# Designing a minibinder against GH3.6

The binder covered a largely hydrophobic surface of the putative indole-3-acetic acid-amido synthetase GH3.6 from Pentapetalae, where a helical stretch lies beside the last strand of the chain shown. The target sequence may represent a single domain of the protein.

Target sequence: MNETDAAGKETVDISGVEVGKMYEVIVTTYRGFYRYHLGDIVRVVGFYNLSPQVEYVMKAPKGPNEIITEKDLMSAIHKFQLDLGNAMEMEITEFASFVDVDLSPKQLKVFVEVGEGCLSLMQEKIEESVVVLRRFCSSLEDGLGGIYRVQRDRGESGPLLLYVVKPGSFDRLSQVAIRNGAPPSQYKPPKIIRNREIAGFLEGSALVTIV

Starting binder: GLDITIRRHDINDKNGKAKSEELSKLKEPLDEDGKLTIDKLIEIARKLLSKYLKDFDLFIFHFPSKDEKKSRYIVYGIDKDNKIFSAIIDYEKV

The predicted pose of the binder on its target:
Amino acid sequence: MNETDAAGKETVDISGVEVGKMYEVIVTTYRGFYRYHLGDIVRVVGFYNLSPQVEYVMKAPKGPNEIITEKDLMSAIHKFQLDLGNAMEMEITEFASFVDVDLSPKQLKVFVEVGEGCLSLMQEKIEESVVVLRRFCSSLEDGLGGIYRVQRDRGESGPLLLYVVKPGSFDRLSQVAIRNGAPPSQYKPPKIIRNREIAGFLEGSALVTIV
Amino acid sequence: GLDITIRRHDINDKNGKAKSEELSKLKEPLDEDGKLTIDKLIEIARKLLSKYLKDFDLFIFHFPSKDEKKSRYIVYGIDKDNKIFSAIIDYEKV
């Protein structure tokens, strides 16, 4: 077994790995005995003699923007919606995300739009809402998937940033895109935003920001 | 600059009514261009609320006026023990 390494700034020798921790594999043997490819993330689950035993966790992300999938975002938002609906009678009407790589560390931004009636109720009972929101925002972050969790654990991504945007913000975003040449019948805002100007528009529309 | 009011909050689940107590009022200067960015707002709020809380999350409520020159932000800090303090931050751009 060749060296197993932690992702990020430090490389560890195979003798320095710890059970339960995850490492990105940088080096493999030339004989091809490994079932894991260079760049895979593995978790150390034990030792056989002095050799670490590992389990495959995931392929390392190819770029800084590849930390969540649309499926994982939709699943996490669905649970968040259920929790909010049960506790605060809130309905999420639209959502999206953006990985801000200009932050250090980078951070995932999640934008949600809620109905105006729901937002008004939150603002009338802010202190009670803050207690409830804190609990559910933690659950939202925990549900964002394995790639995201690994990067949070390794300090490669900072804490989730959540924005509750002004009602109608996603419709206004669509109107701006149509004015700039997007076909009206085919345009739908992406769930995973890659354009900083779009993310900036949504950030500027926020009425509640959770950090 | 900014006009800031710091408050402590009590949440009473049995009565369902939050209560607050004003602790202080102060003014905070803005940087060279007089603009309040979200990053500057967070910095100011963490500085002020750190006097009362350790390891806390921020919940920022923005109350824009119809006059785009004025805004109120209410920033709540809440720690893991559900202790809550807030900063009411009134901003007017000249």

All structures and effects on binding described here came from computation, and none from experiment.

The binder had 94 residues, so every residue numbered above 100 here belongs to the target. In the starting model, Leu58, Ile60 and His62 of the binder's third strand formed backbone hydrogen bonds with target Val211, Thr209 and Leu207. Binder Phe59, Phe61, Phe63, Tyr76 and Ile78 covered the helical face around target Ile126 and Val130, which was flanked by the charged Glu127 and Arg134.

## 1. S71D+K93G

The first variant replaced binder Ser71 and Lys93, two loop residues without lasting contact with the target. It was expected to be a stronger binder than the starting design and became the current lead. Neither new residue engaged the target, so the contacts did not explain the gain, and neither replacement could be credited alone.

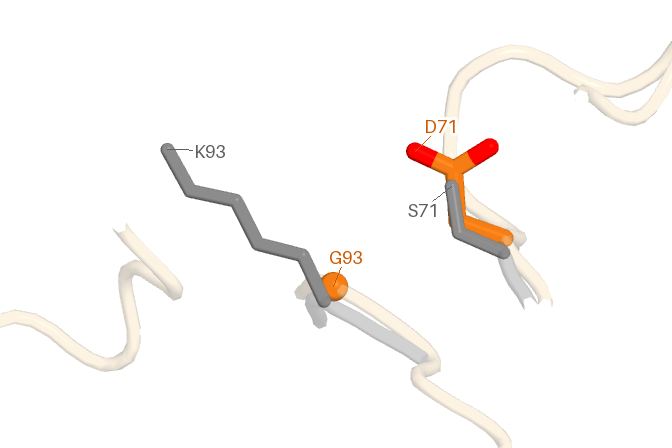
S71D+K93G is shown with old side chains in gray and new in orange; target residues, blue in other close-ups, were too distant to draw. Dashes in these pictures mark polar contacts in a single prediction; the text goes by what most predictions agree on, which may be fewer bonds.

## 2. N82D

Binder Asn82, on the fifth strand, rested against target Val131. With aspartate there, predicted binding was about the same, and the current lead stayed. Asp82 only grazed Val131 and Arg134, probably too loosely for its charge to help.

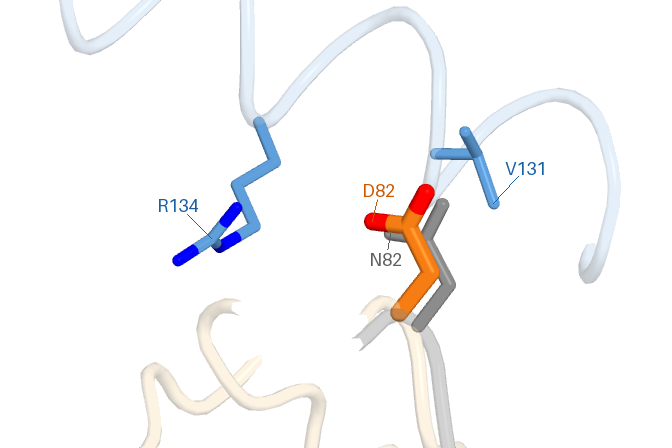
N82D is shown beside target Val131 and Arg134.

## 3. G1D+H9F+E92D

His9, on the binder's first strand, lay against target Glu127 and hydrogen-bonded to it, while loop residues Gly1 and Glu92 had no regular target partner. This variant was expected to be a much weaker binder than the current lead and was dropped.

Phe9 still touched Glu127 but could not form the hydrogen bond, and binder Ile11 lost its contact with that glutamate. Depriving a carboxylate of a polar partner may have been costly, although the other two replacements could have contributed.

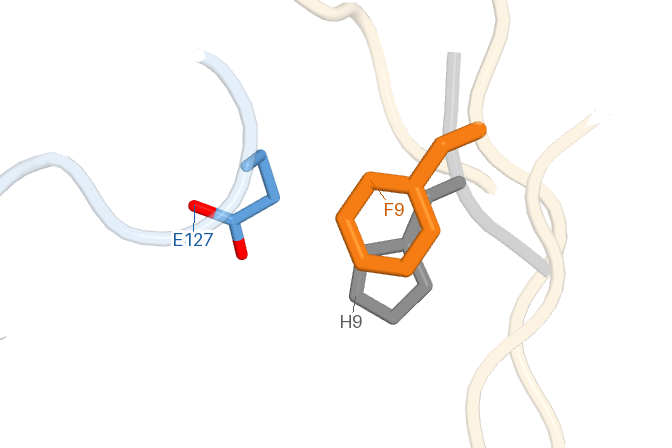
H9F is shown with target Glu127.

## 4. I84M

Methionine replaced binder Ile84, a fifth-strand residue that only just reached target Glu127 and Val131. The result was expected to be a stronger binder and took over as the current lead.

Met84 settled against Glu127 and Val130, although binder Ile11 lost contact with Glu127. The longer, more flexible side chain probably covered helical surface that the branched isoleucine could not reach.

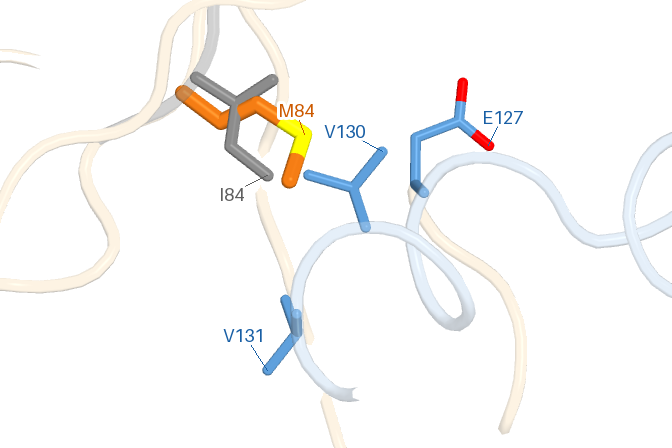
I84M is shown near target Glu127, Val130 and Val131.

## 5. N82D

N82D was tried again, now alongside Met84, where binder Asn82 lightly brushed target Arg134. The variant was expected to be neither a stronger nor a weaker binder and was not kept. Asp82 did form a salt bridge with Arg134. Surface ion pairs often barely repay the cost of shedding water, which may have been the case here.

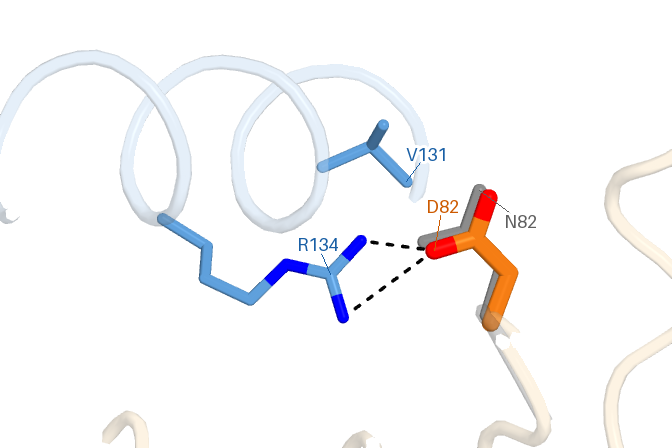
N82D is shown in the Met84 background with target Val131 and Arg134.

## 6. I11F+H62M

Binder Ile11 touched target Val131 from a loop, and third-strand His62 met target Leu207 through both a backbone hydrogen bond and close packing. Replacing the two gave what was expected to be a weaker binder, so the current lead stood.

Phe11 kept the Val131 contact. Met62 kept the backbone bond, but neither it nor binder Pro64 nestled against Leu207 any longer. Looser cover of that leucine was a plausible cause, though this variant alone could not separate the replacements.

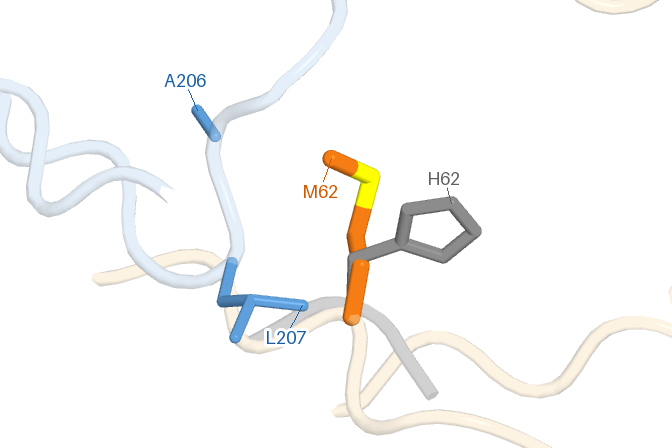
H62M is shown with target Ala206 and Leu207.

## 7. I11F

Binder Ile11, next to target Val131, was now changed to phenylalanine on its own. Predicted binding hardly moved, and the current lead kept isoleucine. The ring reached Glu127 as well as Val131, to no apparent benefit. This suggested that the loss in variant 6 came from H62M, alone or in combination with I11F.

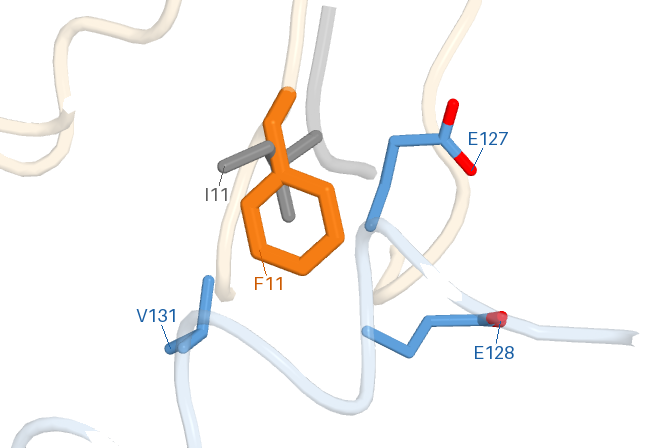
I11F is shown near target Glu127, Glu128 and Val131.

## 8. Y76D

Aspartate replaced Tyr76 of the binder's fourth strand, which lay across target Ile126, Glu127 and Val130 and hydrogen-bonded to Glu127. A much weaker binder was expected, and the variant was discarded.

It could not be placed reliably on the target, so its contacts were unknown. The replacement probably did double harm, removing a large ring from a hydrophobic patch and bringing a negative charge near Glu127.

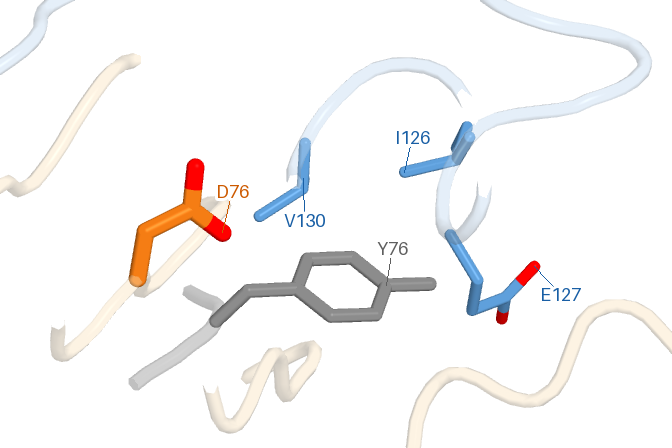
Y76D is shown with the variant superimposed on the earlier design's pose, beside target Ile126, Glu127 and Val130.

## 9. I11V

This replacement trimmed one carbon from binder Ile11, the loop residue against target Val131. The variant was expected to bind about as well as the current lead and was not adopted. Val11 still reached Val131. Together with I11F, this suggested that size mattered little at this position.

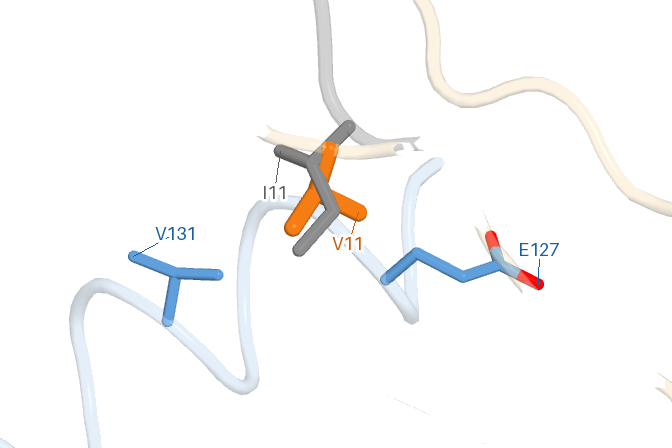
I11V is shown with target Glu127 and Val131.

## 10. M84E

Binder Met84, lying against target Glu127 and Val130, became glutamate. The variant was expected to be a weaker binder, and methionine stayed.

Glu84 lost Val130 and only skimmed Glu127, while binder His9 and Ala18 also came away from Glu127. Repulsion between the glutamates and lost hydrophobic contact were the likely causes. Elsewhere, binder Asp39 came close to the like-charged target Glu203, and new contacts of binder Ile42 with Val211 and Phe61 with Gln123 did not compensate.

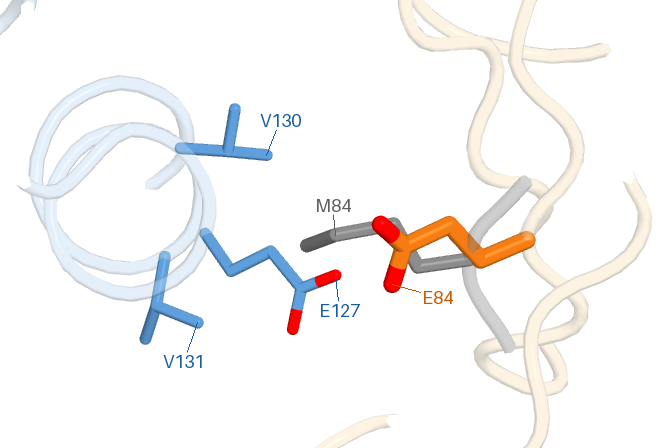
M84E is shown among target Glu127, Val130 and Val131.

## 11. F61V

Phe61, on the binder's third strand, spanned target Met122, Ile126 and Val130 on the helical side and Val208 on the strand. With valine in its place, the design was expected to be a weaker binder and was set aside.

Val61 retained only Ile126 and Val208. Packing also loosened between binder Ile60 and Thr209, and between binder His62 and Pro64 and Leu207, although binder Phe63 picked up Leu119 and Leu207. Valine was apparently too small for the space the ring had filled.

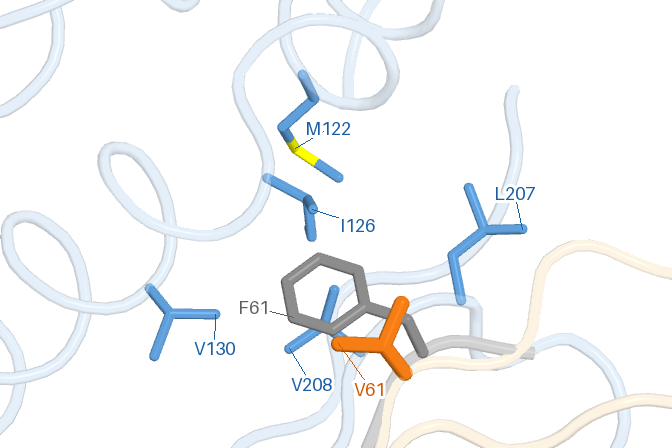
F61V is shown with target Met122, Ile126, Val130, Leu207 and Val208.

## 12. I60T

Threonine replaced binder Ile60, which paired with the backbone of target Thr209 and leaned against that residue. The prediction was for a weaker binder, leaving the current lead in place.

Thr60 preserved the backbone bond and traded the packing for another hydrogen bond to Thr209, while binder Ile42 gained contact with Val211. Since both side chains suit a strand, the likely explanation was that nonpolar contact was worth more here than a hydrogen bond competing with water.

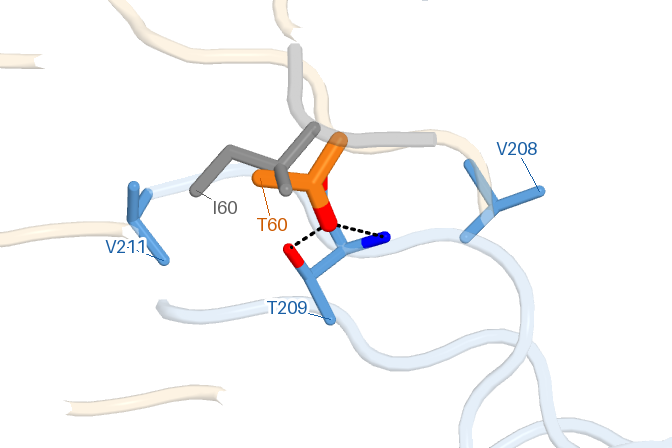
I60T is shown alongside target Val208, Thr209 and Val211.

## 13. D57E

Asp57, on the binder's third strand, made only glancing contact with target Arg134 and Val211. Lengthening it to glutamate left expected binding essentially unchanged, and the replacement was not carried forward.

Glu57 formed a salt bridge with Arg134. Binder Ile42 gained Val211 and Phe63 gained Leu119 and Met122, while His62 lost its packing with Leu207. As in variant 5, pairing a charge with Arg134 seemed to bring little net benefit.

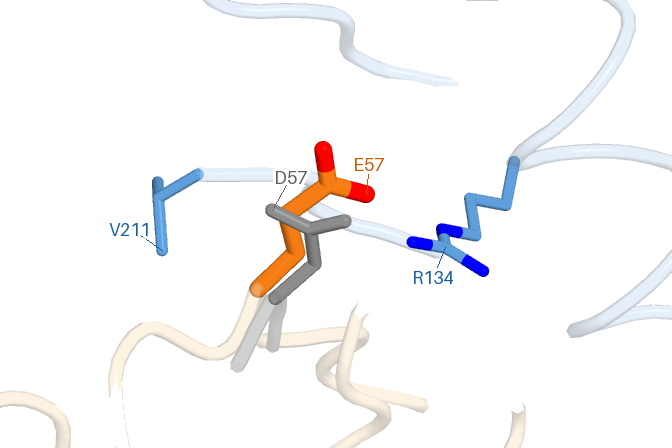
D57E is shown with target Arg134 and Val211.

## 14. D79R

This replacement reversed the charge of binder Asp79, a fourth-strand residue whose backbone hydrogen-bonded to target Arg134. The variant was expected to be a comparable binder, and the current lead remained. Arg79 had only marginal contact with Arg134, and binder Asn82 came to rest on Val131. The side chain probably contributed little, since the original bond had used the backbone.

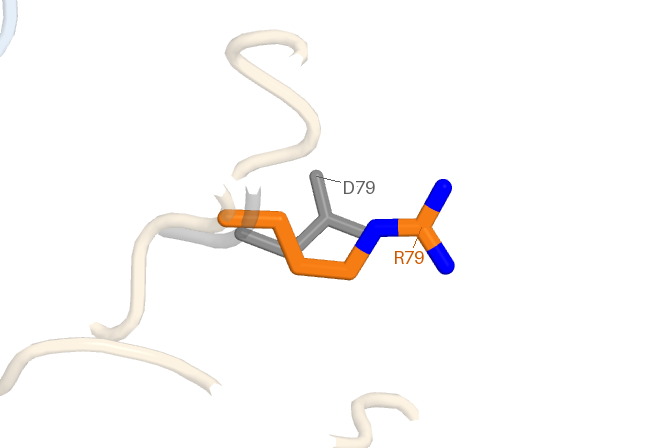
D79R is shown with no target residue near enough to draw.

## 15. T5I+D57M+V94N

Binder Asp57 sat at the fringe of target Arg134 and Val211, whereas first-strand Thr5 and terminal Val94 had no persistent target contact. With all three replaced, the design was expected to be a stronger binder, and it became the current lead.

Met57 lay against Arg134, binder Ile42 gained contact with Val211, and Ile5 and Asn94 stayed off the interface. Methionine may have suited the hydrocarbon portion of the arginine side chain, but no variant isolated D57M, so the gain belonged to the set.

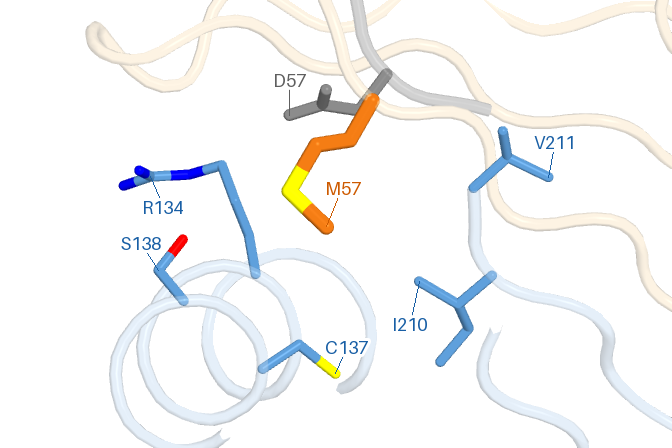
D57M is shown with target Arg134, Cys137, Ser138, Ile210 and Val211.

## 16. F61M+Y76H+I78E

Three central binder residues changed together. Phe61 had contacted target Met122, Ile126, Val130 and Val208; Tyr76 had covered Ile126, Glu127 and Val130; and fourth-strand Ile78 had met Val130, Val131 and Arg134. The combination was expected to be a far weaker binder and was rejected.

Met61 now touched Val130 and Arg134, suggesting a shifted pose, and His76 kept only Val130. Glu78 formed a salt bridge with Arg134, and binder Phe63 gained Ile126. The hydrophobic centre had probably been disrupted, though each replacement's share was unknown.

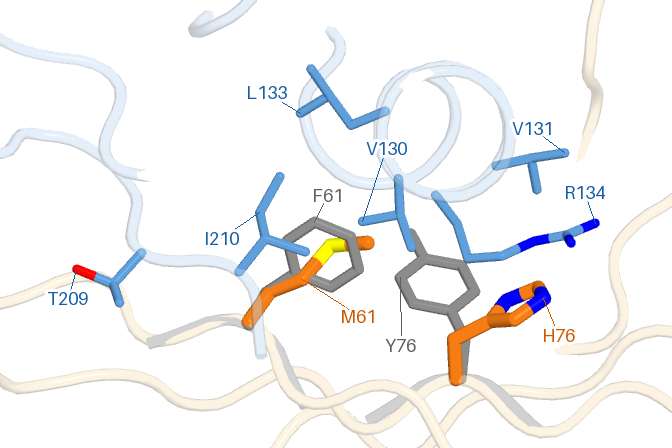
F61M+Y76H is shown with the old binder superimposed on the new pose, near target Val130, Val131, Leu133, Arg134, Thr209 and Ile210.

## 17. I11Y

Tyrosine replaced binder Ile11 at its loop contact with target Val131. No real change in binding was expected, and the current lead was retained.

Tyr11 touched Glu127, Glu128 and Val131. Binder His9 gained a hydrogen bond to Glu127 and Asn82 met Val131, but Met84 lost Val130. These shifts may have cancelled out, or, as with phenylalanine and valine, the position may simply have been tolerant.

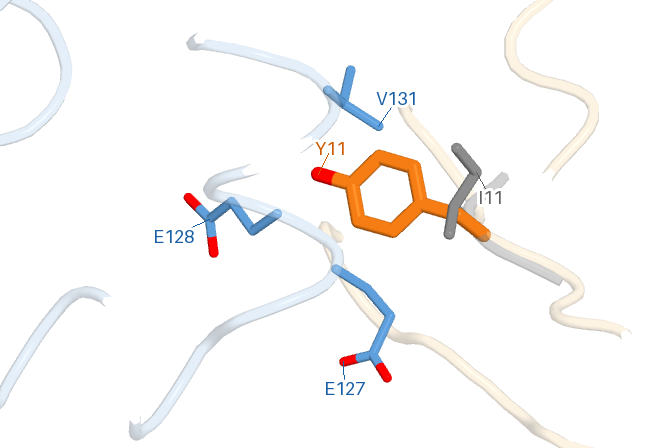
I11Y is shown beside target Glu127, Glu128 and Val131.

## 18. K17D+I60F+I78E

In the binder, loop residue Lys17 brushed target Glu128, Ile60 paired with and rested on Thr209, and Ile78 covered Val130, Val131 and Arg134. Replacing all three produced what was expected to be a much weaker binder, which was not kept.

Asp17 had no lasting target contact, Phe60 retained only the backbone bond, and Glu78 exchanged its packing for a salt bridge with Arg134. Binder His9 and Ala18 lost Glu127, and Ile11 lost Val131. Both variants containing I78E fared badly, consistent with a penalty for charge beside the target's valines, but that replacement was never tested alone.

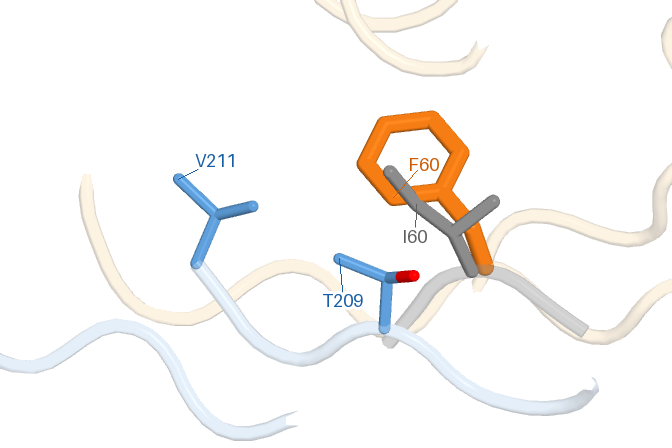
I60F is shown with target Thr209 and Val211.

## The final design

Variant 15 was the best overall, carrying T5I+D57M+S71D+I84M+K93G+V94N. It was expected to be a much stronger binder than the starting design, and its interface was predicted with confidence.

Final sequence: GLDIIIRRHDINDKNGKAKSEELSKLKEPLDEDGKLTIDKLIEIARKLLSKYLKDFMLFIFHFPSKDEKKDRYIVYGIDKDNKMFSAIIDYEGN

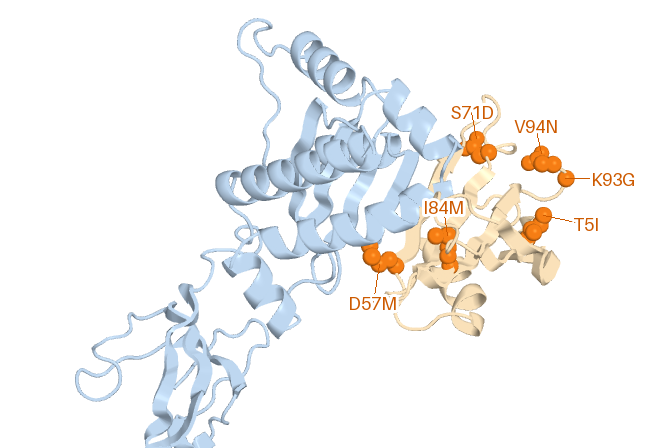
The whole final complex is shown with the target in pale blue, the binder in pale orange and side chains that differ from the start as orange spheres.

## What this target wants from a binder

The predictions favored a binder strand paired with target Leu207, Thr209 and Val211, beside a hydrophobic face covering Ile126, Val130 and Val131. On that strand, they preferred isoleucine to threonine at binder position 60, a large ring to valine at 61, and probably histidine to methionine at 62. Binder Phe59 also sat deep in the interface but was never varied.

Over the helical face, the predictions favored tyrosine at binder position 76 and a long, uncharged methionine at 84, the only replacement that helped when made alone. Combined replacements gave less direct support for isoleucine at 78, methionine at 57 and a hydrogen-bonding histidine at 9. Position 11 accepted valine or an aromatic ring without predicted gain.

The changes to avoid were shrinking the central hydrophobic side chains, making them polar, and placing acidic residues at binder positions 76 or 84, near target Glu127. No variant that added a salt bridge to target Arg134 improved predicted binding. Close nonpolar contact, with the strand pairing intact, was what the predictions favored most consistently.